Side-chain choices in a minibinder for a bacterial DUF35 protein

The target is a bacterial protein containing a DUF35 domain.

Target sequence: MSDQLDFPVPKDPDEHTYKGFFDGLQKKILRARQCCSCGQWQWPPHRFCSQCQSTEFDWHDIPHRGIVYSYTVMHRAFRDYFADKLPYGVVIVEAGPVHISGRFIGNPASLACGMPVGIAWDDLATKGASPAWQAV

Starting minibinder, 72 residues: SKNYTLKELKQILFELVAYVFDPGPSEYYMEAIRKLVKEYGLYKLYLKIVEEIREFVKKNPRKPIFFEDFNL

Predicted structure:
């Protein structure tokens, strides 16, 4: 297989690979997938299970609340949406069985690892484009 | 056509890699990464940044990911 990097974006981003996630966001449901063969949870979605190489996964609803596992602060706008919102936070959230990333809604100076967060359903998130998290 | 310093290139790649964990239309960011890497010959630097961020996150739970904390 050509995908030696366990990185979230393949060369031909298979929208079927992410379909369950995006469909969930449009319904305000956070979903992640679990390997049907070995039970490993996967985030971000990839074509193959990193543990057993199966291509079969099931999508499951996951909690809309979690704990900030880690974060970073972005100083450049790689989407036009962020051009007037710098700096902004990106969080990795421990939400049930997965570490799931997304935008932080709020002042990035308020971020701390271990803080509780919940899903923020803004326009980008509800259109299935990008999940977001906010302090709770 | 821009003349980036090496430090600026490292910062740009670092932020792009850190953002790619956002599952939105991340394809745009991967295309930006590929273009930058190809234009400036930064494939080894890109792989190093990816590996260092992944290793950092695994070994340092509950620690923020800041460019200044990496020896890049």
């Amino acid at each position: 297989m050509s995908d030696q990097l366990d990185f979230p974006v393949p060369k031909d981003p298979d929208e079927h690979t992410y379909k369950g996630f995006f469909d969930g966001l449009q319904k305000k449901i956070l979903r992640a997938r679990q390997c049907c063969s070995c039970g490993q949870w996967q985030w971000p979605p990839h074509r193959f299970c990193s543990q057993c190489q199966s291509t079969e996964f099931d999508w499951h609803d996951i909690p809309h609340r979690g704990i900030v596992y880690s974060y970073t602060v972005m100083h450049r706008a790689f989407r036009d949406y962020f051009a007037d919102k710098l700096p902004y936070g990106v969080v990795i959230v421990e939400a049930g069985p997965v570490h799931i990333s997304g935008r932080f809604i709020g002042n990035p100076a308020s971020l701390a690892c271990g803080m509780p967060v919940g899903i923020a359903w803004d326009d980008l998130a509800t259109k299935g484009a990008s999940p977001a998290w906010q302090a709770v | 056509s821009k003349n980036y310093t090496l430090k600026e290139l490292k910062q740009i790649l670092f932020e792009l890699v850190a953002y790619v964990f956002d599952p939105g239309p991340s394809e745009y960011y991967m295309e930006a990464i590929r273009k930058l890497v190809k234009e400036y010959g930064l494939y080894k630097l890109y792989l190093k940044i990816v590996e260092e961020i992944r290793e950092f996150v695994k070994k340092n739970p509950r620690k923020p990911i800041f460019f200044e904390d990496f020896n890049l």

The site spans the target's strands around Tyr69 to Met74 and Val90, together with a loop bearing His75, Arg76 and Phe78. The binder lays its first helix across this surface, while its C-terminal loop pairs with the backbone of the target's Tyr69 and Tyr71.

All structures and effects on binding described here are predictions, and none of the binders has been made or assayed. Each candidate is compared with its parent, the best design up to that point.

1. The first candidate has methionine in place of Pro23, which ends the binder's first helix and rests against the target's Trp43 and Pro131. The mutation is predicted to destabilize the complex, and proline stays. No reliable binding pose emerges; perhaps the compact ring suits this parent better than a long, flexible chain.

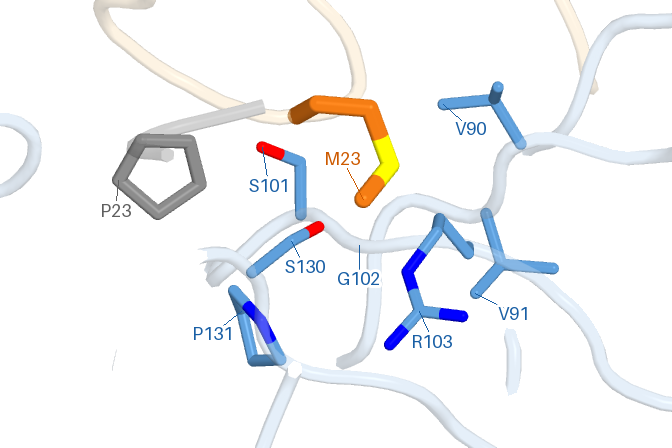
Methionine in place of Pro23 near target Val90, Ser101 and Pro131, with the old side chain gray, the new one orange and the target's residues blue. Only one of the repeated predictions is pictured each time, with dashes for its possible hydrogen bonds; the text counts only contacts that most of the models share.

2. Lysine is put in place of Arg62, a loop residue that pairs its backbone with target Tyr69 and touches target Cys113. This is predicted to destabilize the complex greatly, so the parent stands. The binder cannot be placed with confidence. Since lysine is also positive, charge alone appears insufficient here.

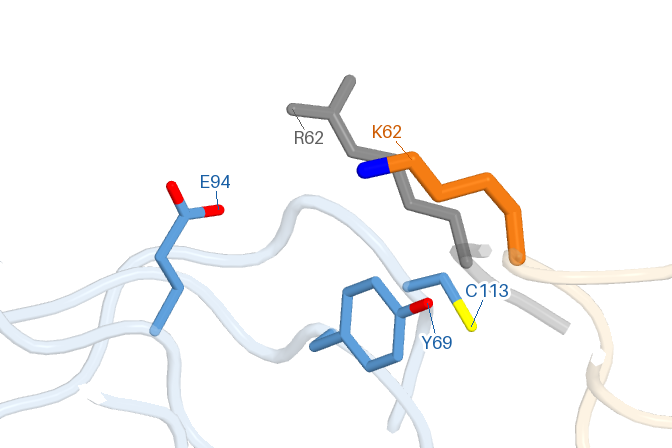
Lysine in place of Arg62, with target Tyr69, Glu94 and Cys113.

3. The same loop position, beside target Tyr69 and Cys113, receives isoleucine in place of Arg62. Severe destabilization is predicted, and arginine is retained. The pose is again uncertain, but a short, branched hydrocarbon may lack the reach and flat polar end that arginine supplies.

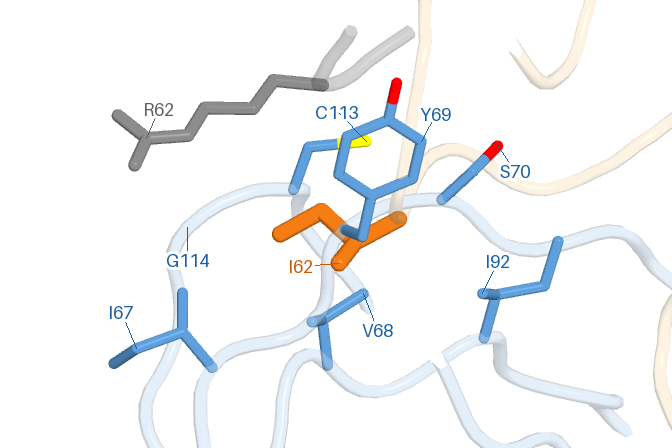
Isoleucine in place of Arg62, with target Tyr69, Ile92 and Cys113.

4. This candidate has aspartate in place of Glu15. From the first helix, the glutamate touches target Met74 and Phe78, hydrogen-bonds to the target backbone at His75 and Arg76, and forms a salt bridge with that arginine. The mutation is predicted to destabilize the complex sharply and is dropped. No dependable pose results; a carboxylate held one methylene closer to the helix probably falls short of its partners.

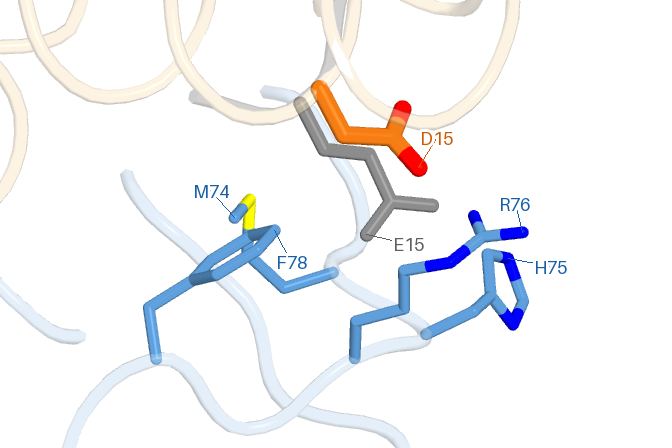
Aspartate in place of Glu15, with target Met74, His75, Arg76 and Phe78.

5. In the third helix, glutamine stands in place of Arg54, which has no persistent contact with the target. Predicted stability is essentially unchanged, and the parent remains. Glutamine makes no lasting contact either, which likely explains the tolerance.

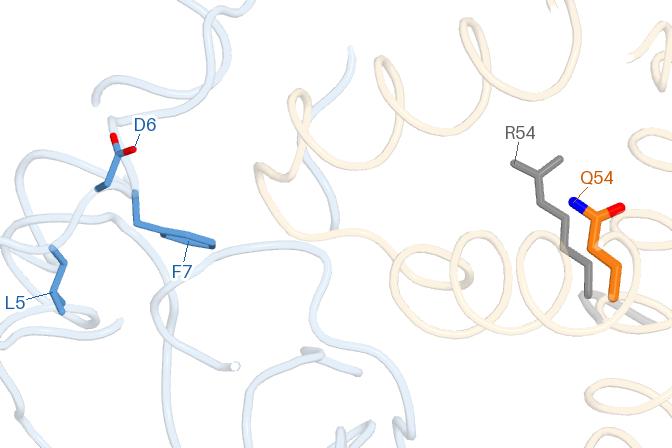
Glutamine in place of Arg54, with target Leu5, Asp6 and Phe7.

6. Glutamate in place of Val50 alters another third-helix position without a steady partner on the target. The complex is predicted to be about as stable as before, so valine stays. The new charge also engages nothing consistently and presumably lies outside the interface.

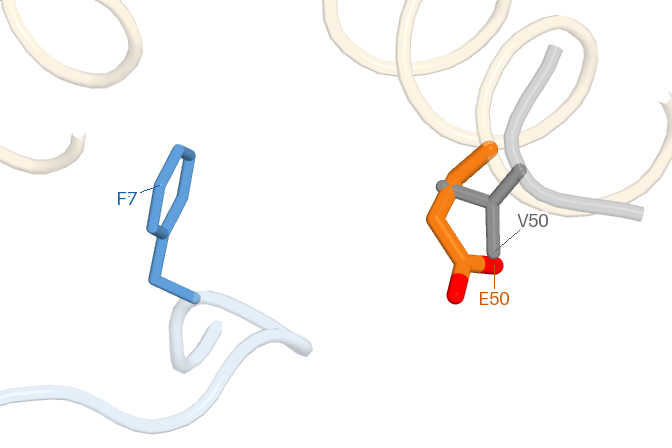
Glutamate in place of Val50, with target Phe7.

7. Two mutations come together: valine in place of Asp22 and leucine in place of Phe66. The first-helix aspartate only grazes target Ser101, Arg103 and Ser130, while the loop phenylalanine lies on target Tyr71. The pair is predicted to stabilize the complex, and this candidate becomes the parent. The binder shifts, setting Val22 against target Thr72, Val90, Val91 and Ile92, and Leu66 against target Val73. Its Glu15 loses its bonds to target Arg76 but gains one to target His75. A nonpolar side chain plausibly suits the largely hydrophobic strand surface, although neither mutation can be credited alone.

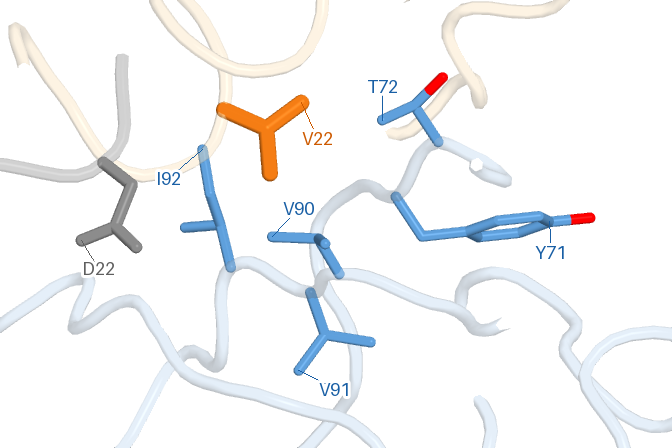
Valine in place of Asp22, with target Thr72, Val90, Val91 and Ile92.

8. The next candidate carries glutamate in place of Tyr28 and lysine in place of Arg62. The second-helix tyrosine touches target Pro8 and Arg79 and hydrogen-bonds to the backbone of target Phe78; the arginine now lies on target Tyr69 and forms a salt bridge with target Glu94. Together the mutations are predicted to destabilize the complex greatly, and neither is kept. Glu28 merely brushes target Pro8, and Lys62 keeps its packing without the salt bridge. Either loss could contribute.

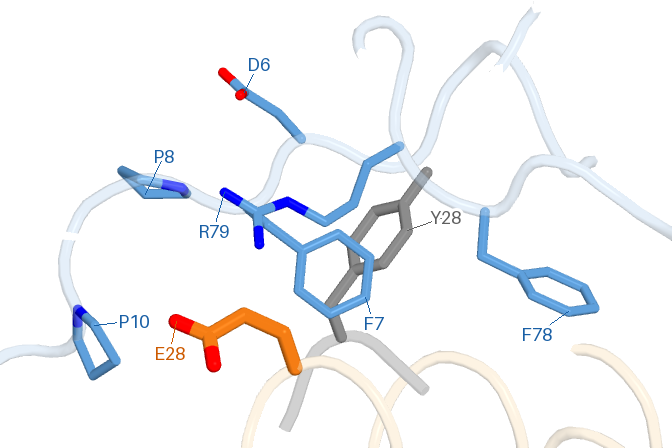
Glutamate in place of Tyr28, with target Pro8, Phe78 and Arg79.

9. Tyrosine is introduced in place of both Glu15, which contacts target Met74 and His75, and Val22, which sits on the target patch around Val90. A large destabilization is predicted, leaving the parent as it is. No trustworthy pose is found. The bulky rings may crowd the first helix away from the target, but their effects cannot be separated.

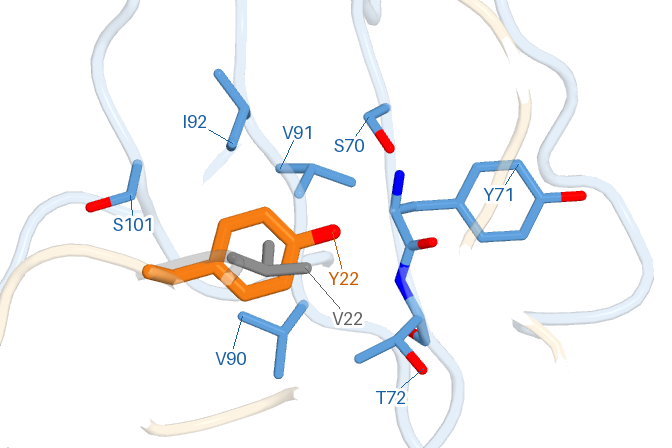
Tyrosine in place of Val22, with target Thr72, Val90 and Ile92.

10. Tyrosine in place of Leu16 is combined with methionine in place of Leu66. These leucines meet target Phe78 and Val73, respectively. The combination is predicted to destabilize the complex strongly and is set aside. In a shifted pose, Tyr16 still reaches target Phe78, but Met66 only skims the strand, and binder Ile12, Val22 and Pro23 each lose some packing. These losses may outweigh the new contacts made by binder Val57.

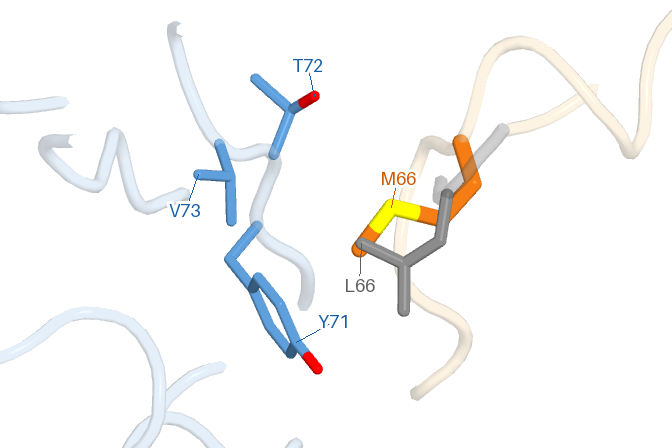
Methionine in place of Leu66, with target Tyr71, Thr72 and Val73.

11. Tyrosine in place of Arg62 changes the partner of target Tyr69 and Glu94. Little change in stability is predicted, so the parent keeps arginine. The new ring rests on target Tyr69 and hydrogen-bonds to target Glu94. A flat group that can donate a hydrogen bond thus seems to matter more than positive charge.

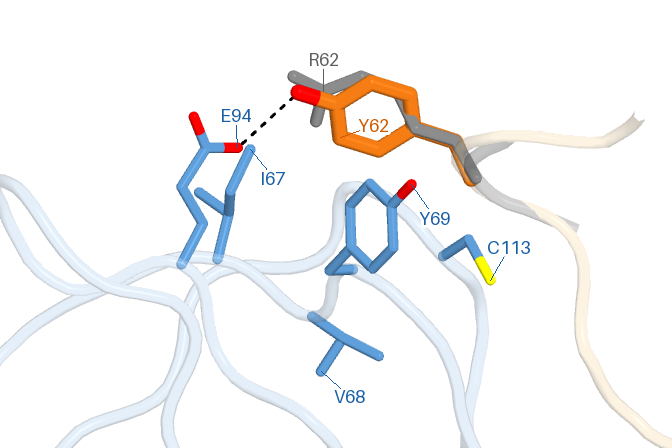
Tyrosine in place of Arg62, with target Tyr69, Glu94 and Cys113.

12. The first helix takes lysine in place of Glu8, which scarcely reaches target Arg76, and isoleucine in place of Val22, which contacts target Thr72 and Val90 to Ile92. The predicted effect on stability is about neutral, and the pair is not adopted. Ile22 covers much the same patch, while Lys8 brings a positive charge close to target Arg76. Both mutations may be harmless, or their effects may cancel.

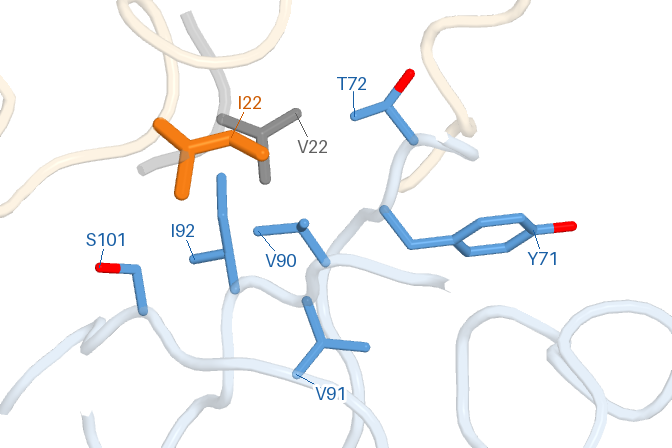
Isoleucine in place of Val22, with target Thr72, Val90 and Ile92.

13. Lysine in place of Arg62 is now tried alone in this parent, where arginine engages target Tyr69 and Glu94. It is predicted to destabilize the complex severely and is rejected. Lysine still touches the tyrosine but forms no salt bridge, the likely cause of the penalty. This mutation could account for candidate 8 by itself, leaving the importance of binder Tyr28 unresolved.

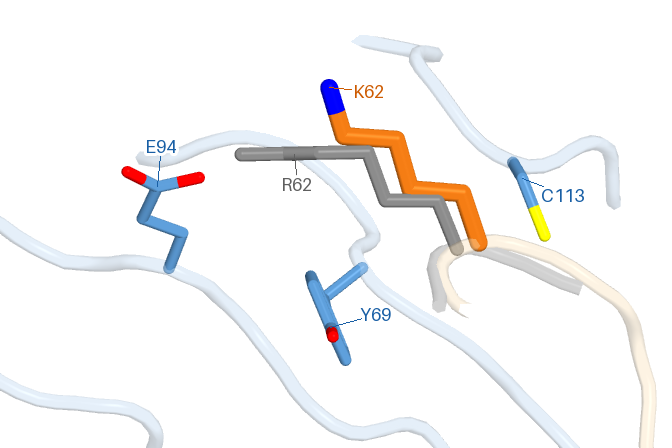
Lysine in place of Arg62, beside target Tyr69 and Glu94.

14. Isoleucine in place of Val22, on the target patch around Val90 and Ile92, is likewise tried alone. The mutation is predicted to stabilize the complex and enters the parent. Ile22 contacts target Thr72, Val90 and Ile92, and the pose adjusts so that binder Pro23 moves from target Val90 to target Pro44. The extra carbon probably fills the patch better, which suggests that repulsion at binder Lys8 masked a gain in candidate 12.

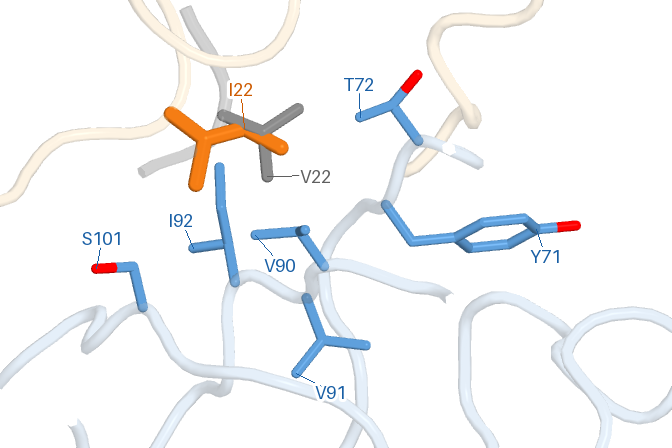
Isoleucine in place of Val22, beside target Tyr71, Thr72, Val90 and Ile92.

15. Phenylalanine in place of Tyr19 removes a hydroxyl from a first-helix ring lying on target Met74 and Val90. The complex is predicted to be destabilized, so tyrosine stays. Phenylalanine touches the same residues, and the contacts do not explain the difference.

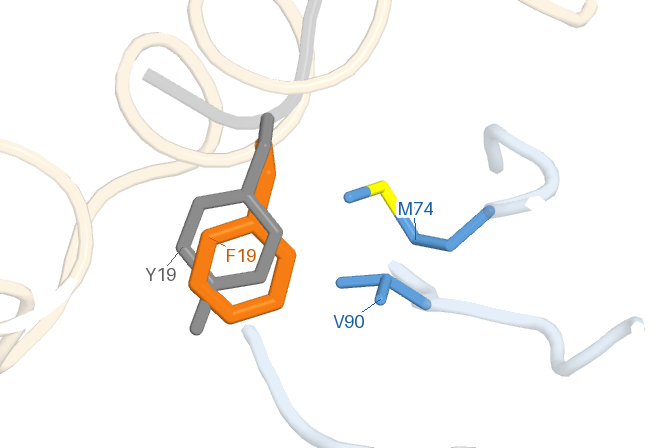
Phenylalanine in place of Tyr19, with target Met74 and Val90.

16. This candidate has phenylalanine in place of Leu16, which leans on target Phe78, and valine in place of Ile65, whose backbone hydrogen-bonds to target Tyr71 and Thr72. The pair is predicted to destabilize the complex and is discarded. Val65 preserves those bonds, but Phe16 makes only glancing contact, and a shift draws binder Ile22 off target Val90. Looser helix packing may be responsible, though neither mutation is isolated.

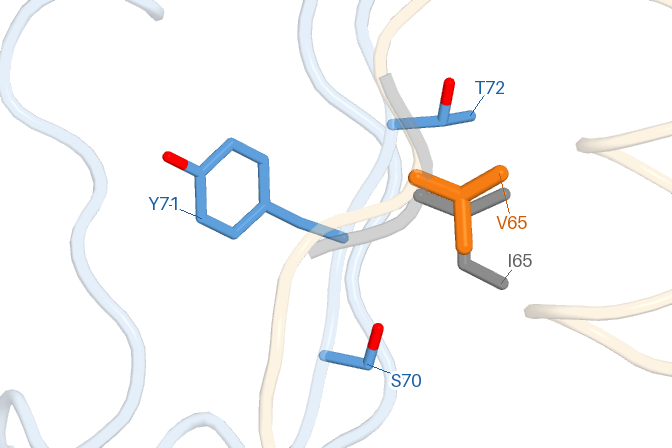
Valine in place of Ile65, with target Ser70, Tyr71 and Thr72.

17. Tyrosine in place of Glu15 is the sole mutation here, replacing a side chain that touches target Met74 and hydrogen-bonds to target His75. The prediction is a greatly destabilized complex, and glutamate is retained. The binder has no well-defined pose. Taken with the aspartate result, this suggests that the site needs both the length and the carboxylate of glutamate.

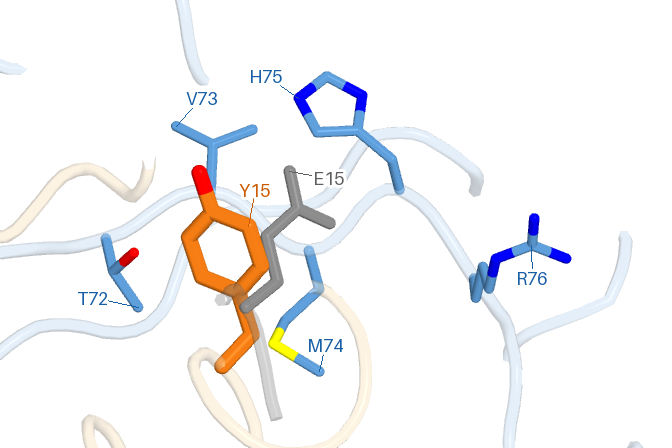
Tyrosine in place of Glu15, with target Met74, His75 and Arg76.

18. Methionine is put in place of Pro23, which in this parent touches target Pro44 and makes a backbone hydrogen bond to target Ser101. The mutation is predicted to stabilize the complex greatly and is kept. The binder resettles with Met23 against target Val90, Ser101 and Gly102, while its Ile22 gains contacts with target Tyr71 and Val91 and a backbone bond to target Ser101. The contrast with candidate 1 suggests that the intervening mutations at binder positions 22 and 66 let methionine lie productively across the strands.

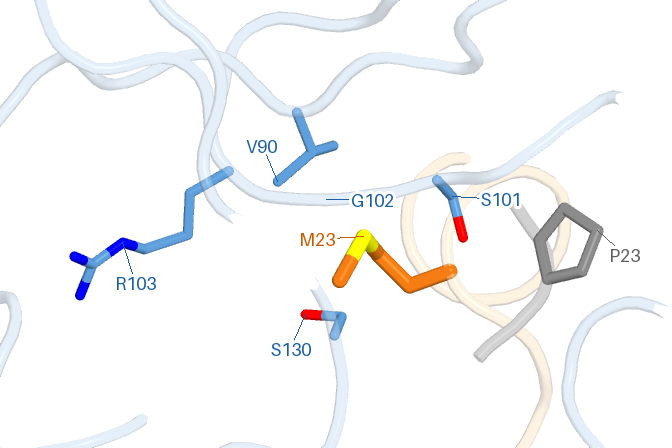
Methionine in place of Pro23, with target Val90, Ser101 and Gly102.

Candidate 18 is the best design overall. It differs from the start by Ile22, Met23 and Leu66, and is predicted to form a far more stable complex.

Final sequence: SKNYTLKELKQILFELVAYVFIMGPSEYYMEAIRKLVKEYGLYKLYLKIVEEIREFVKKNPRKPILFEDFNL

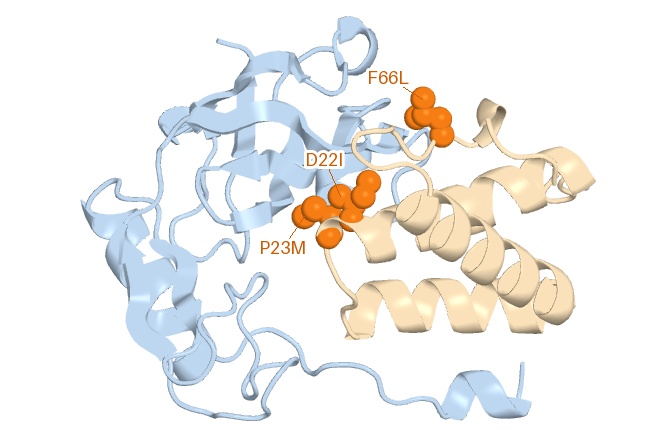
The whole final complex, with the target pale blue, the binder pale orange and the side chains that differ from the start as orange spheres.

For this target, the predictions favor a binder whose first helix ends in aliphatic side chains covering the strands around target Val90 and Ile92. Isoleucine is preferred to valine at binder position 22, and methionine is favored at 23 when Ile22 and Leu66 are present. Earlier in that helix, they favor Glu15 for hydrogen bonding to target His75, Tyr19 over phenylalanine against target Met74, and, less certainly, Leu16 against target Phe78.

In the binder's loop, the favored arrangement keeps backbone bonds from Lys63 and Ile65 to the target's Ser70 to Thr72, with Leu66 beside target Val73. Binder position 62 calls for a flat hydrogen-bond donor, arginine or tyrosine, that reaches target Glu94. The predictions argue against lysine or isoleucine there, against aspartate or tyrosine at 15, and against lysine at 8, near target Arg76. Binder positions 50 and 54 tolerate the mutations tried but offer no predicted gain.